How does a protein loop grip a surface that mixes exposed backbone, greasy side chains and charges of both signs? That is the problem at this site on a family 2 glycosyl transferase from Gimesia, where strands, helices and loops meet. The binder is a nanobody, and every structure and binding effect described here comes from computation rather than measurement.

The target: MKELCIIVVSWNRPHFLQQTLASIQLKREGLETETYVVDNGSDQDTQTVIRNTDWLTGYLLLDRNYGINAALERILPVDYVNRFSHILISDADMVYQRPFSLAINLLRHYSNFGAVSYQHSPEHIALGEFEDGPETWQRKQSERGCSLILETTRLEQMRPLPIDNLKDFDWWVCRDSPHSLQSRGEQIAVLPGGAHHLGWRNGDSTWQTSETPEFESYKR

The starting nanobody: QVQLVETGGGLVQPGGSLRLSCTASGFTFNDYHMNWVRQAPGKGLEWLSLIEKDSSETSYADSVKGRFTISRDNAKNTLYLQMNSLQPDDTAVYFCARSDYYGAGFIGRALDHWGQGTQVTVSS

In silico complex, binder last:
């Protein structure tokens, strides 16, 4: 069983994607990993970055932006729960500053956290701080879904992911799933400074979450 | 209904060659990228190769690159895998699978229909 399945969801920012993938290649060091990119219908420059990143385990190029949930449902490896202990779901604009082993070790050590985020967002209020290893972490009820690490079994409990436009991935994990972190009395552990978020402007993400009529017809 | 049927498996000696076929029916073959995947005894699934719907590009796993050649004949609705320099580690059930999205190196839900598989055994 490998330690970490890494999935990057990509859309239309080839230079951000290059920096994200380079940082992932470095910060996965010391772990047994597989790295996948699902591309949500990007321009040719972005798809060229993906095709030329020869250390990726695999990738999938969608024909349009279906949103993160539908992209994840298409790229998730079959039987991933039996192949990996943990999974990272990452946006393509995160430059990771800390090793992913910190998140895995935290989740193994503490039973009250259902996920780790390397993104800190001010609109998601910290409930307190704590020390684990060399780092100071925050406890939160929720966080943006641009960098989430959790056990594969926890993600599987929340599948199928909602492919309609009414439920965002981060709120599905944290609140809205019947098996969400909040429904189980679990929190998310946040590592401030765990990543530099390139697509973050004025305290908000620049990520697009548009969905198409084809996305809705898959539900039918 | 969508069907994919693999044929051409069998017993072969180390260093030998084999050509697998996958015949498609029940859908417009030319609209789909096609994949070969294998499962060795007691092992997980291993993605091997992809060919685009118009044959313009191919991709291969490192484990088979240079030894295996994927091809398709869209007029006959048939996918092929030419396997050369076979070794005991190539012993597996070989599946064809379709997808409507281009991808490489993964085995996920985008591979929406699979054949039943054909056994290849490499043994002296």
């Amino acid at each position: 069983m490998k330690e970490l399945c890494i999935i990057v969801v990509s859309w239309n920012r080839p230079h951000f994607l290059q920096q994200t993938l380079a940082s992932i290649q470095l910060k996965r060091e010391g772990l047994e990993t597989e790295t996948y990119v699902v591309d949500n219908g990007s321009d040719q420059d972005t798809q060229t970055v993906i095709r030329n990143t020869d250390w990726l385990t695999g990738y999938l190029l969608l024909d349009r932006n279906y949103g993160i949930n539908a992209a994840l449902e298409r790229i998730l490896p079959v039987d991933y729960v039996n192949r990996f202990s943990h999974i990272l779901i990452s946006d393509a604009d995160m430059v990771y500053q800390r090793p992913f082993s910190l998140a895995i070790n935290l989740l193994r050590h503490y039973s009250n956290f259902g996920a780790v985020s390397y993104q800190h967002s001010p609109e998601h209020i910290a409930l307190g701080e704590f020390e684990d290893g060399p780092e100071t972490w925050q406890r939160k009820q929720s966080e943006r879904g641009c960098s989430l690490i959790l056990e594969t079994t926890r993600l599987e409990q929340m599948r199928p992911l909602p492919i309609d436009n009414l439920k965002d991935f981060d709120w599905w994990v944290c609140r809205d799933s019947p098996h969400s972190l909040q429904s189980r009395g679990e929190q998310i552990a946040v590592l401030p400074g765990g990543a530099h978020h390139l697509g973050w402007r004025n305290g908000d993400s620049t990520w697009q979450t548009s969905e198409t009529p084809e996305f809705e017809s898959y539900k039918r | 209904q969508v069907q994919l049927v693999e044929t051409g498996g069998g017993l072969v000696q180390p260093g030998g060659s084999l050509r697998l076929s996958c015949t498609a029916s029940g859908f417009t073959f030319n609209d789909y990228h096609m994949n070969w995947v294998r499962q060795a005894p007691g092992k997980g699934l291993e993605w091997l190769s992809l060919i685009e719907k118009d044959s313009s590009e191919t991709s291969y796993a490192d484990s088979v690159k240079g030894r295996f050649t994927i091809s398709r004949d869209n007029a006959k609705n048939t996918l092929y895998l030419q396997m050369n320099s076979l070794q005991p580690d190539d012993t597996a059930v070989y599946f064809c699978a379709r997808s409507d999205y281009y991808g490489a190196g993964f085995i996920g839900r985008a591979l929406d229909h699979w054949g039943q598989g054909t056994q290849v055994t490499v043994s002296s």

Residues are numbered sequentially along each chain, not by an antibody scheme. The starting design, our first lead, binds in the model mainly through its CDR3 loop, while Glu57 in CDR2 forms a salt bridge with target Arg51.

## Position 107

Where does changing the binder's isoleucine 107 to methionine leave predicted binding? Far behind the current lead. Ile107 rests against target Val78 and shares a backbone hydrogen bond with it, whereas the candidate has no reliable bound pose. A branched side chain may steady this pairing better than flexible methionine.

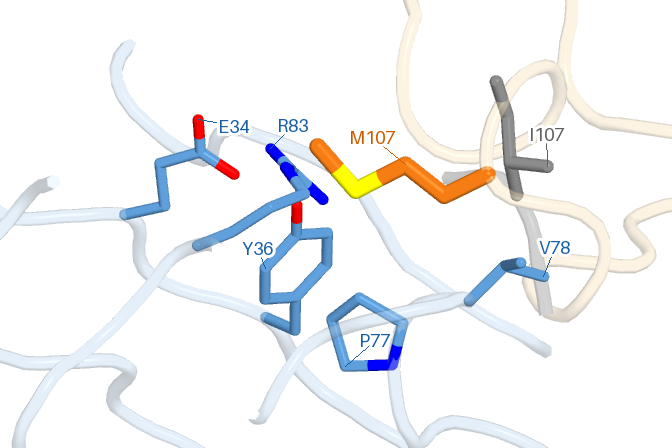
Isoleucine 107 (gray) to methionine (orange), with target residues including Pro77 and Val78 in blue. Only one of the repeated predictions is pictured each time, with dashes for its possible hydrogen bonds; the description keeps to bonds found in a majority of the models.

## Positions 52 and 101

Is predicted binding better after changing glutamate 52 to leucine and tyrosine 101 to isoleucine? No, it is far worse. Glu52 has no steady target contact, but Tyr101 lies against target Leu60, Leu62, Asp63, Tyr66 and Arg74, hydrogen bonding to Tyr66. The candidate cannot be placed confidently. Losing the ring is a plausible cause, though the substitutions are not tested separately.

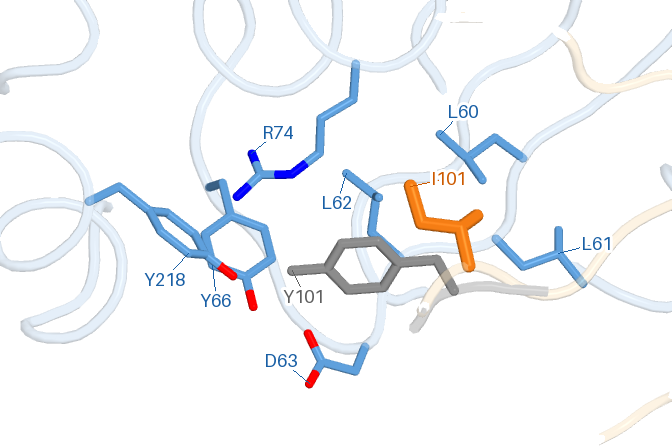
Tyrosine 101 to isoleucine, overlaid on the earlier pose near target Leu62, Asp63 and Tyr66.

## Position 105

What does glycine 105 to threonine do to modelled binding? It reduces it sharply. Gly105 only grazes target Tyr36, Thr57 and Gly58, yet with threonine no dependable pose emerges. The loop may need glycine's small size or backbone freedom here.

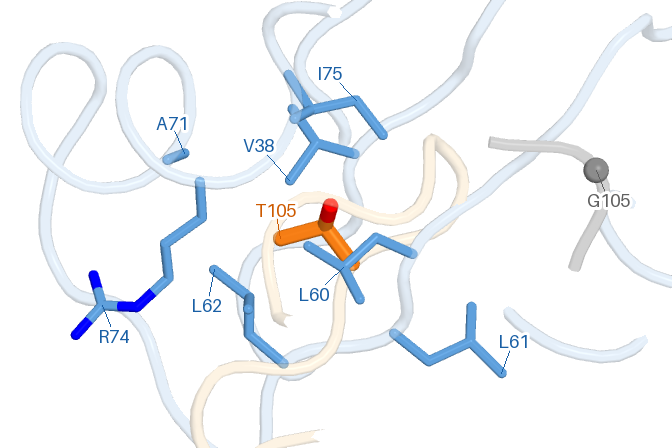
Glycine 105 to threonine, overlaid on the earlier pose with target Val38, Leu60 and Ile75.

## Position 104

Would alanine 104 to valine make a stronger or weaker binder? Stronger, by prediction, and it becomes the current lead. Both residues touch target Tyr59 and hydrogen bond to its backbone. Elsewhere, binder Tyr102 loses contact with target Arg51, and binder Arg109 loses its salt bridge to target Glu73. These contacts do not explain the gain.

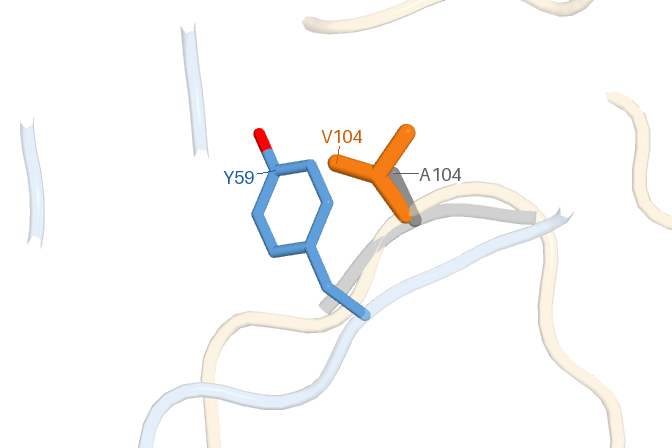
Alanine 104 to valine beside target Tyr59.

## Position 108

True or false: glycine 108 to methionine is predicted to loosen binding? True, and by a lot. Gly108 skims the target from Arg74 to Val78, and the candidate finds no convincing pose. There may be no room for a long side chain.

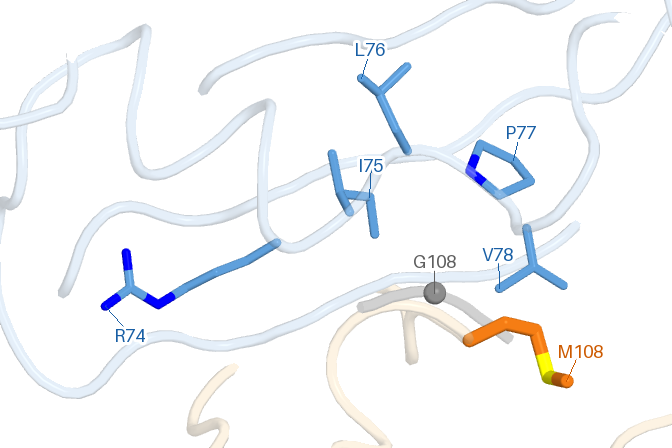
Glycine 108 to methionine, overlaid on the earlier pose along target Arg74 to Val78.

## Positions 106 and 110

Where does a candidate with phenylalanine 106 to aspartate and alanine 110 to arginine stand? Far behind the current lead in predicted binding. Phe106 nestles against target Tyr36, Leu60 and Ile75, while binder Ala110 touches target Leu60 and Arg74, pairing with the latter's backbone. The new pose is uncertain. Burying charge on this largely nonpolar patch is probably costly, but either substitution could be responsible.

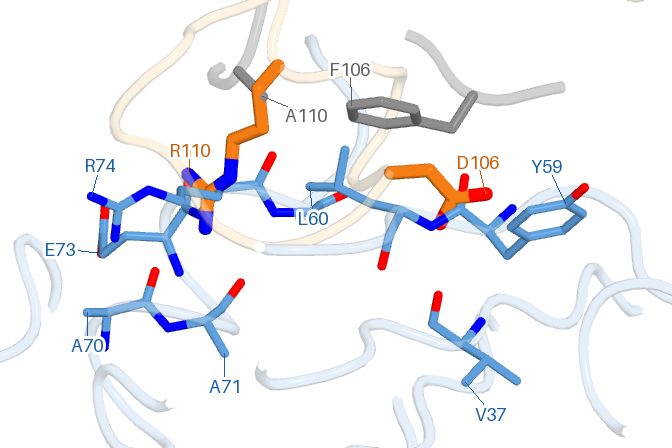
Phenylalanine 106 to aspartate and alanine 110 to arginine, overlaid on the earlier pose near target Leu60, Arg74 and Ile75.

## Position 104 again

Is computed binding better after valine 104 to lysine? Better, yes, and lysine is carried forward. It keeps the packing and backbone hydrogen bond with target Tyr59, and binder Tyr102 regains contact with target Arg51. Both valine and lysine offer more hydrocarbon than alanine, which may suit the target's ring, and the restored contact may give lysine its edge.

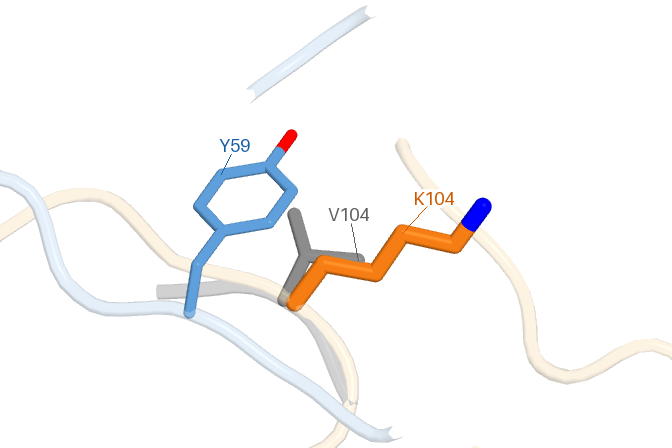
Valine 104 to lysine beside target Tyr59.

## Position 102

What is the consequence of tyrosine 102 to leucine? Greatly reduced predicted binding. Leucine preserves the backbone hydrogen bond to target Leu61 but loses tyrosine's packing against target Arg51 and Tyr59. The broad, flat ring apparently supplies something that backbone pairing alone cannot.

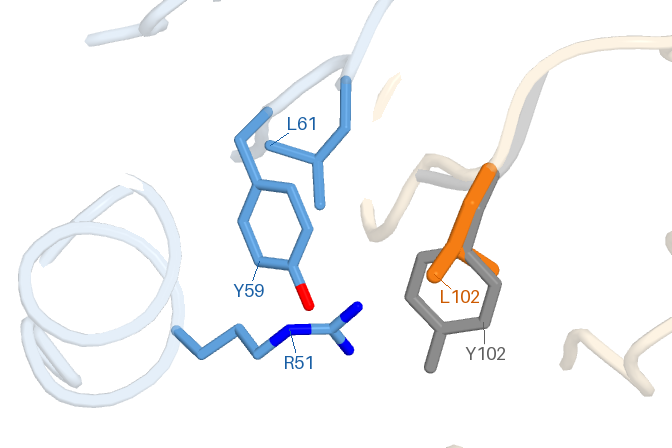
Tyrosine 102 to leucine with target Arg51, Tyr59 and Leu61.

## Positions 103 and 109

Would glycine 103 to arginine with arginine 109 to serine bind more strongly or more weakly? Much more weakly, the prediction says. Gly103 brushes target Tyr59 and Leu60. Binder Arg109 pairs with the backbone of target Arg74 and sits near the like charge of target Arg159. The candidate has no trustworthy pose, so contacts cannot show which substitution hurts.

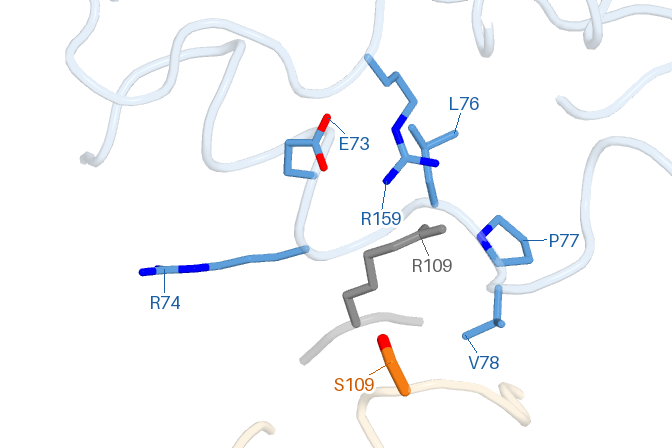
Arginine 109 to serine near target Glu73, Arg74 and Arg159.

## Position 105 again

True or false: glycine 105 to glutamate binds less tightly than the current lead? True, far less tightly in the model. Glycine's light touch on target Tyr36, Thr57 and Gly58 again gives way to an uncertain pose. Two different side chains now fare badly here, supporting a need for glycine.

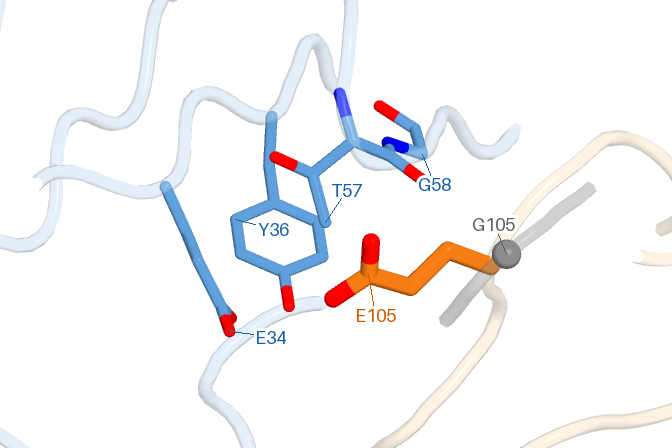
Glycine 105 to glutamate, overlaid on the earlier pose near target Tyr36, Thr57 and Gly58.

## Positions 103 and 106

Where do glycine 103 to leucine and phenylalanine 106 to leucine put predicted binding? Ahead, and this candidate becomes the current lead. Leu103 presses on target Leu60, which glycine hardly reached. Binder Leu106 meets target Tyr36, Leu60 and Ile75, whereas Phe106 in the preceding lead engages only Leu60.

Elsewhere, binder Tyr102 gains packing on target Leu61, binder Tyr101 leaves target Leu60, and binder Arg109 and Ala110 lose their backbone hydrogen bonds to target Arg74. Better nonpolar coverage may outweigh those losses, though neither leucine can be credited alone.

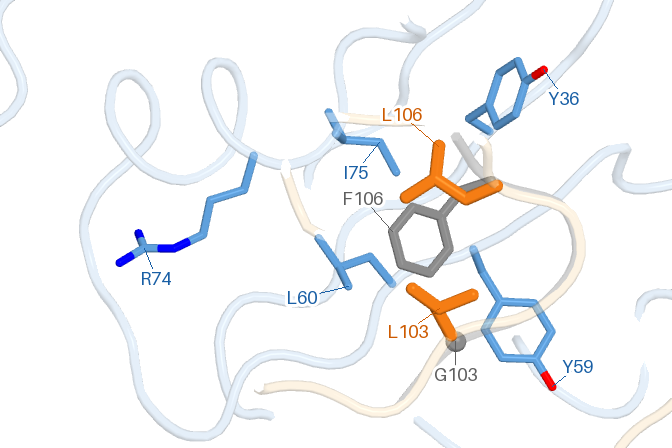
Glycine 103 to leucine and phenylalanine 106 to leucine with target Tyr36, Leu60 and Ile75.

## Position 101

Does tyrosine 101 to arginine improve expected binding? No, it worsens it. Arginine keeps contact with target Leu62 and Asp63 and forms a salt bridge with the latter, while binder Asp100 gains one with target Arg74. But the packing and hydrogen bond to target Tyr66 disappear, and the new charge pairs seemingly do not compensate.

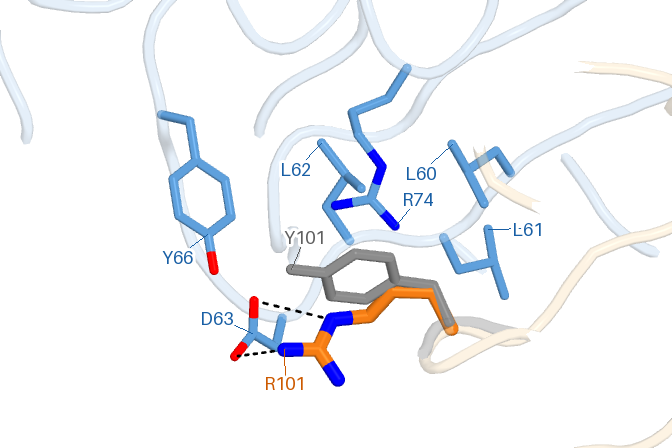
Tyrosine 101 to arginine near target Asp63, Tyr66 and Arg74.

## Positions 57 and 103

What follows from glutamate 57 to aspartate plus leucine 103 to phenylalanine? A large drop in computed binding. The salt bridge to target Arg51 and the packing on target Leu60 both survive, and binder Tyr101 also reaches that leucine. The contacts leave this drop unexplained.

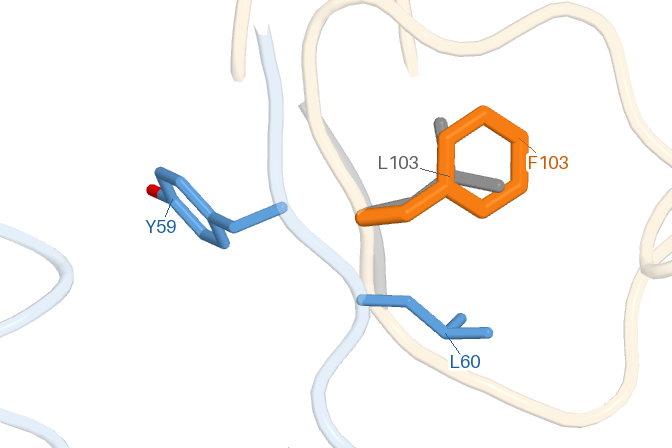
Leucine 103 to phenylalanine beside target Tyr59 and Leu60.

## Positions 101 and 109

Would tyrosine 101 to arginine with arginine 109 to glutamate be stronger or weaker? Far weaker, as modelled. Arg101 touches target Leu60 through Asp63 and again trades target Tyr66 for a salt bridge to Asp63, while binder Asp100 pairs with target Arg74. Binder Glu109 removes the like-charge pairing with target Arg159 but scarcely reaches it or target Glu73. The loss exceeds that from Arg101 alone, suggesting that glutamate adds a cost.

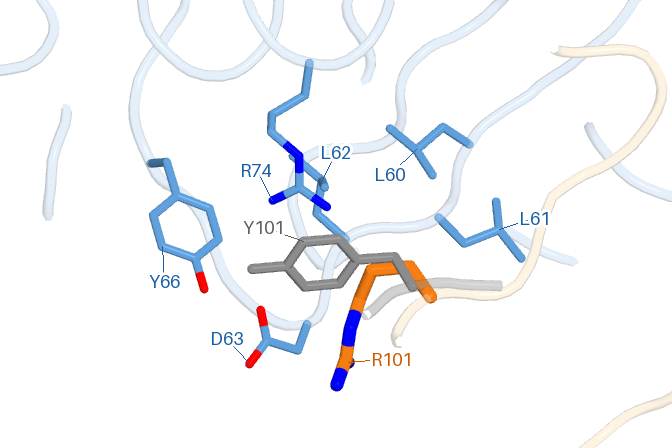
Tyrosine 101 to arginine with target Leu60 through Asp63 and Tyr66.

## Position 101 again

True or false: tyrosine 101 to phenylalanine weakens predicted binding? False; it is roughly equal, and the current lead stays. Phenylalanine loses the hydrogen bond to target Tyr66 but still lies against target Leu62, Asp63 and Tyr66, adding Arg74. Binder Arg109 regains its salt bridge to target Glu73. The ring seems to matter more than its hydroxyl.

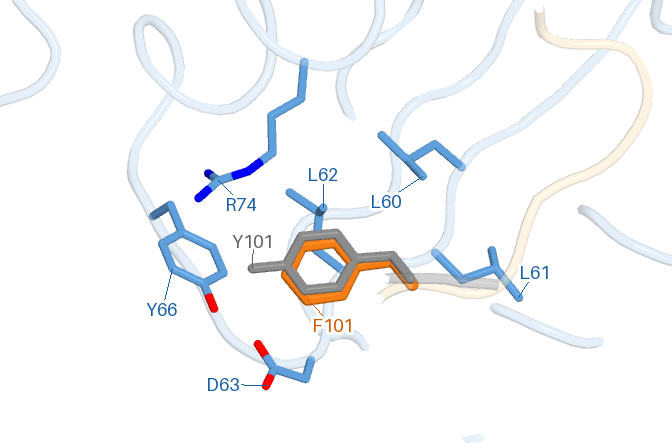
Tyrosine 101 to phenylalanine near target Leu62, Tyr66 and Arg74.

## What this target wants

The best design carries glycine 103 to leucine, alanine 104 to lysine and phenylalanine 106 to leucine. It has a confidently modelled interface and is predicted to bind far better than the start.

Its sequence: QVQLVETGGGLVQPGGSLRLSCTASGFTFNDYHMNWVRQAPGKGLEWLSLIEKDSSETSYADSVKGRFTISRDNAKNTLYLQMNSLQPDDTAVYFCARSDYYLKGLIGRALDHWGQGTQVTVSS

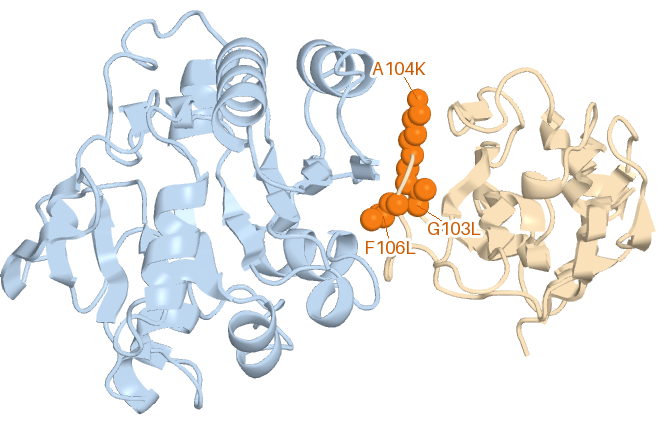
The final complex, with the target pale blue, the binder pale orange and side chains that differ from the start as orange spheres.

The predictions favor a CDR3 whose positions 102, 104 and 107 pair with the backbone of target Leu61, Tyr59 and Val78, alongside the salt bridge from binder Glu57 to target Arg51. On the binder, they prefer aromatic rings at 101 and 102, lysine over valine over alanine at 104, and isoleucine over methionine at 107. Leucines at 103 and 106, taken together, join Ala110 in covering the patch around target Leu60.

They argue against replacing the binder's glycines at 105 and 108, bringing charges onto that nonpolar patch, or giving up the ring at 101 for a salt bridge.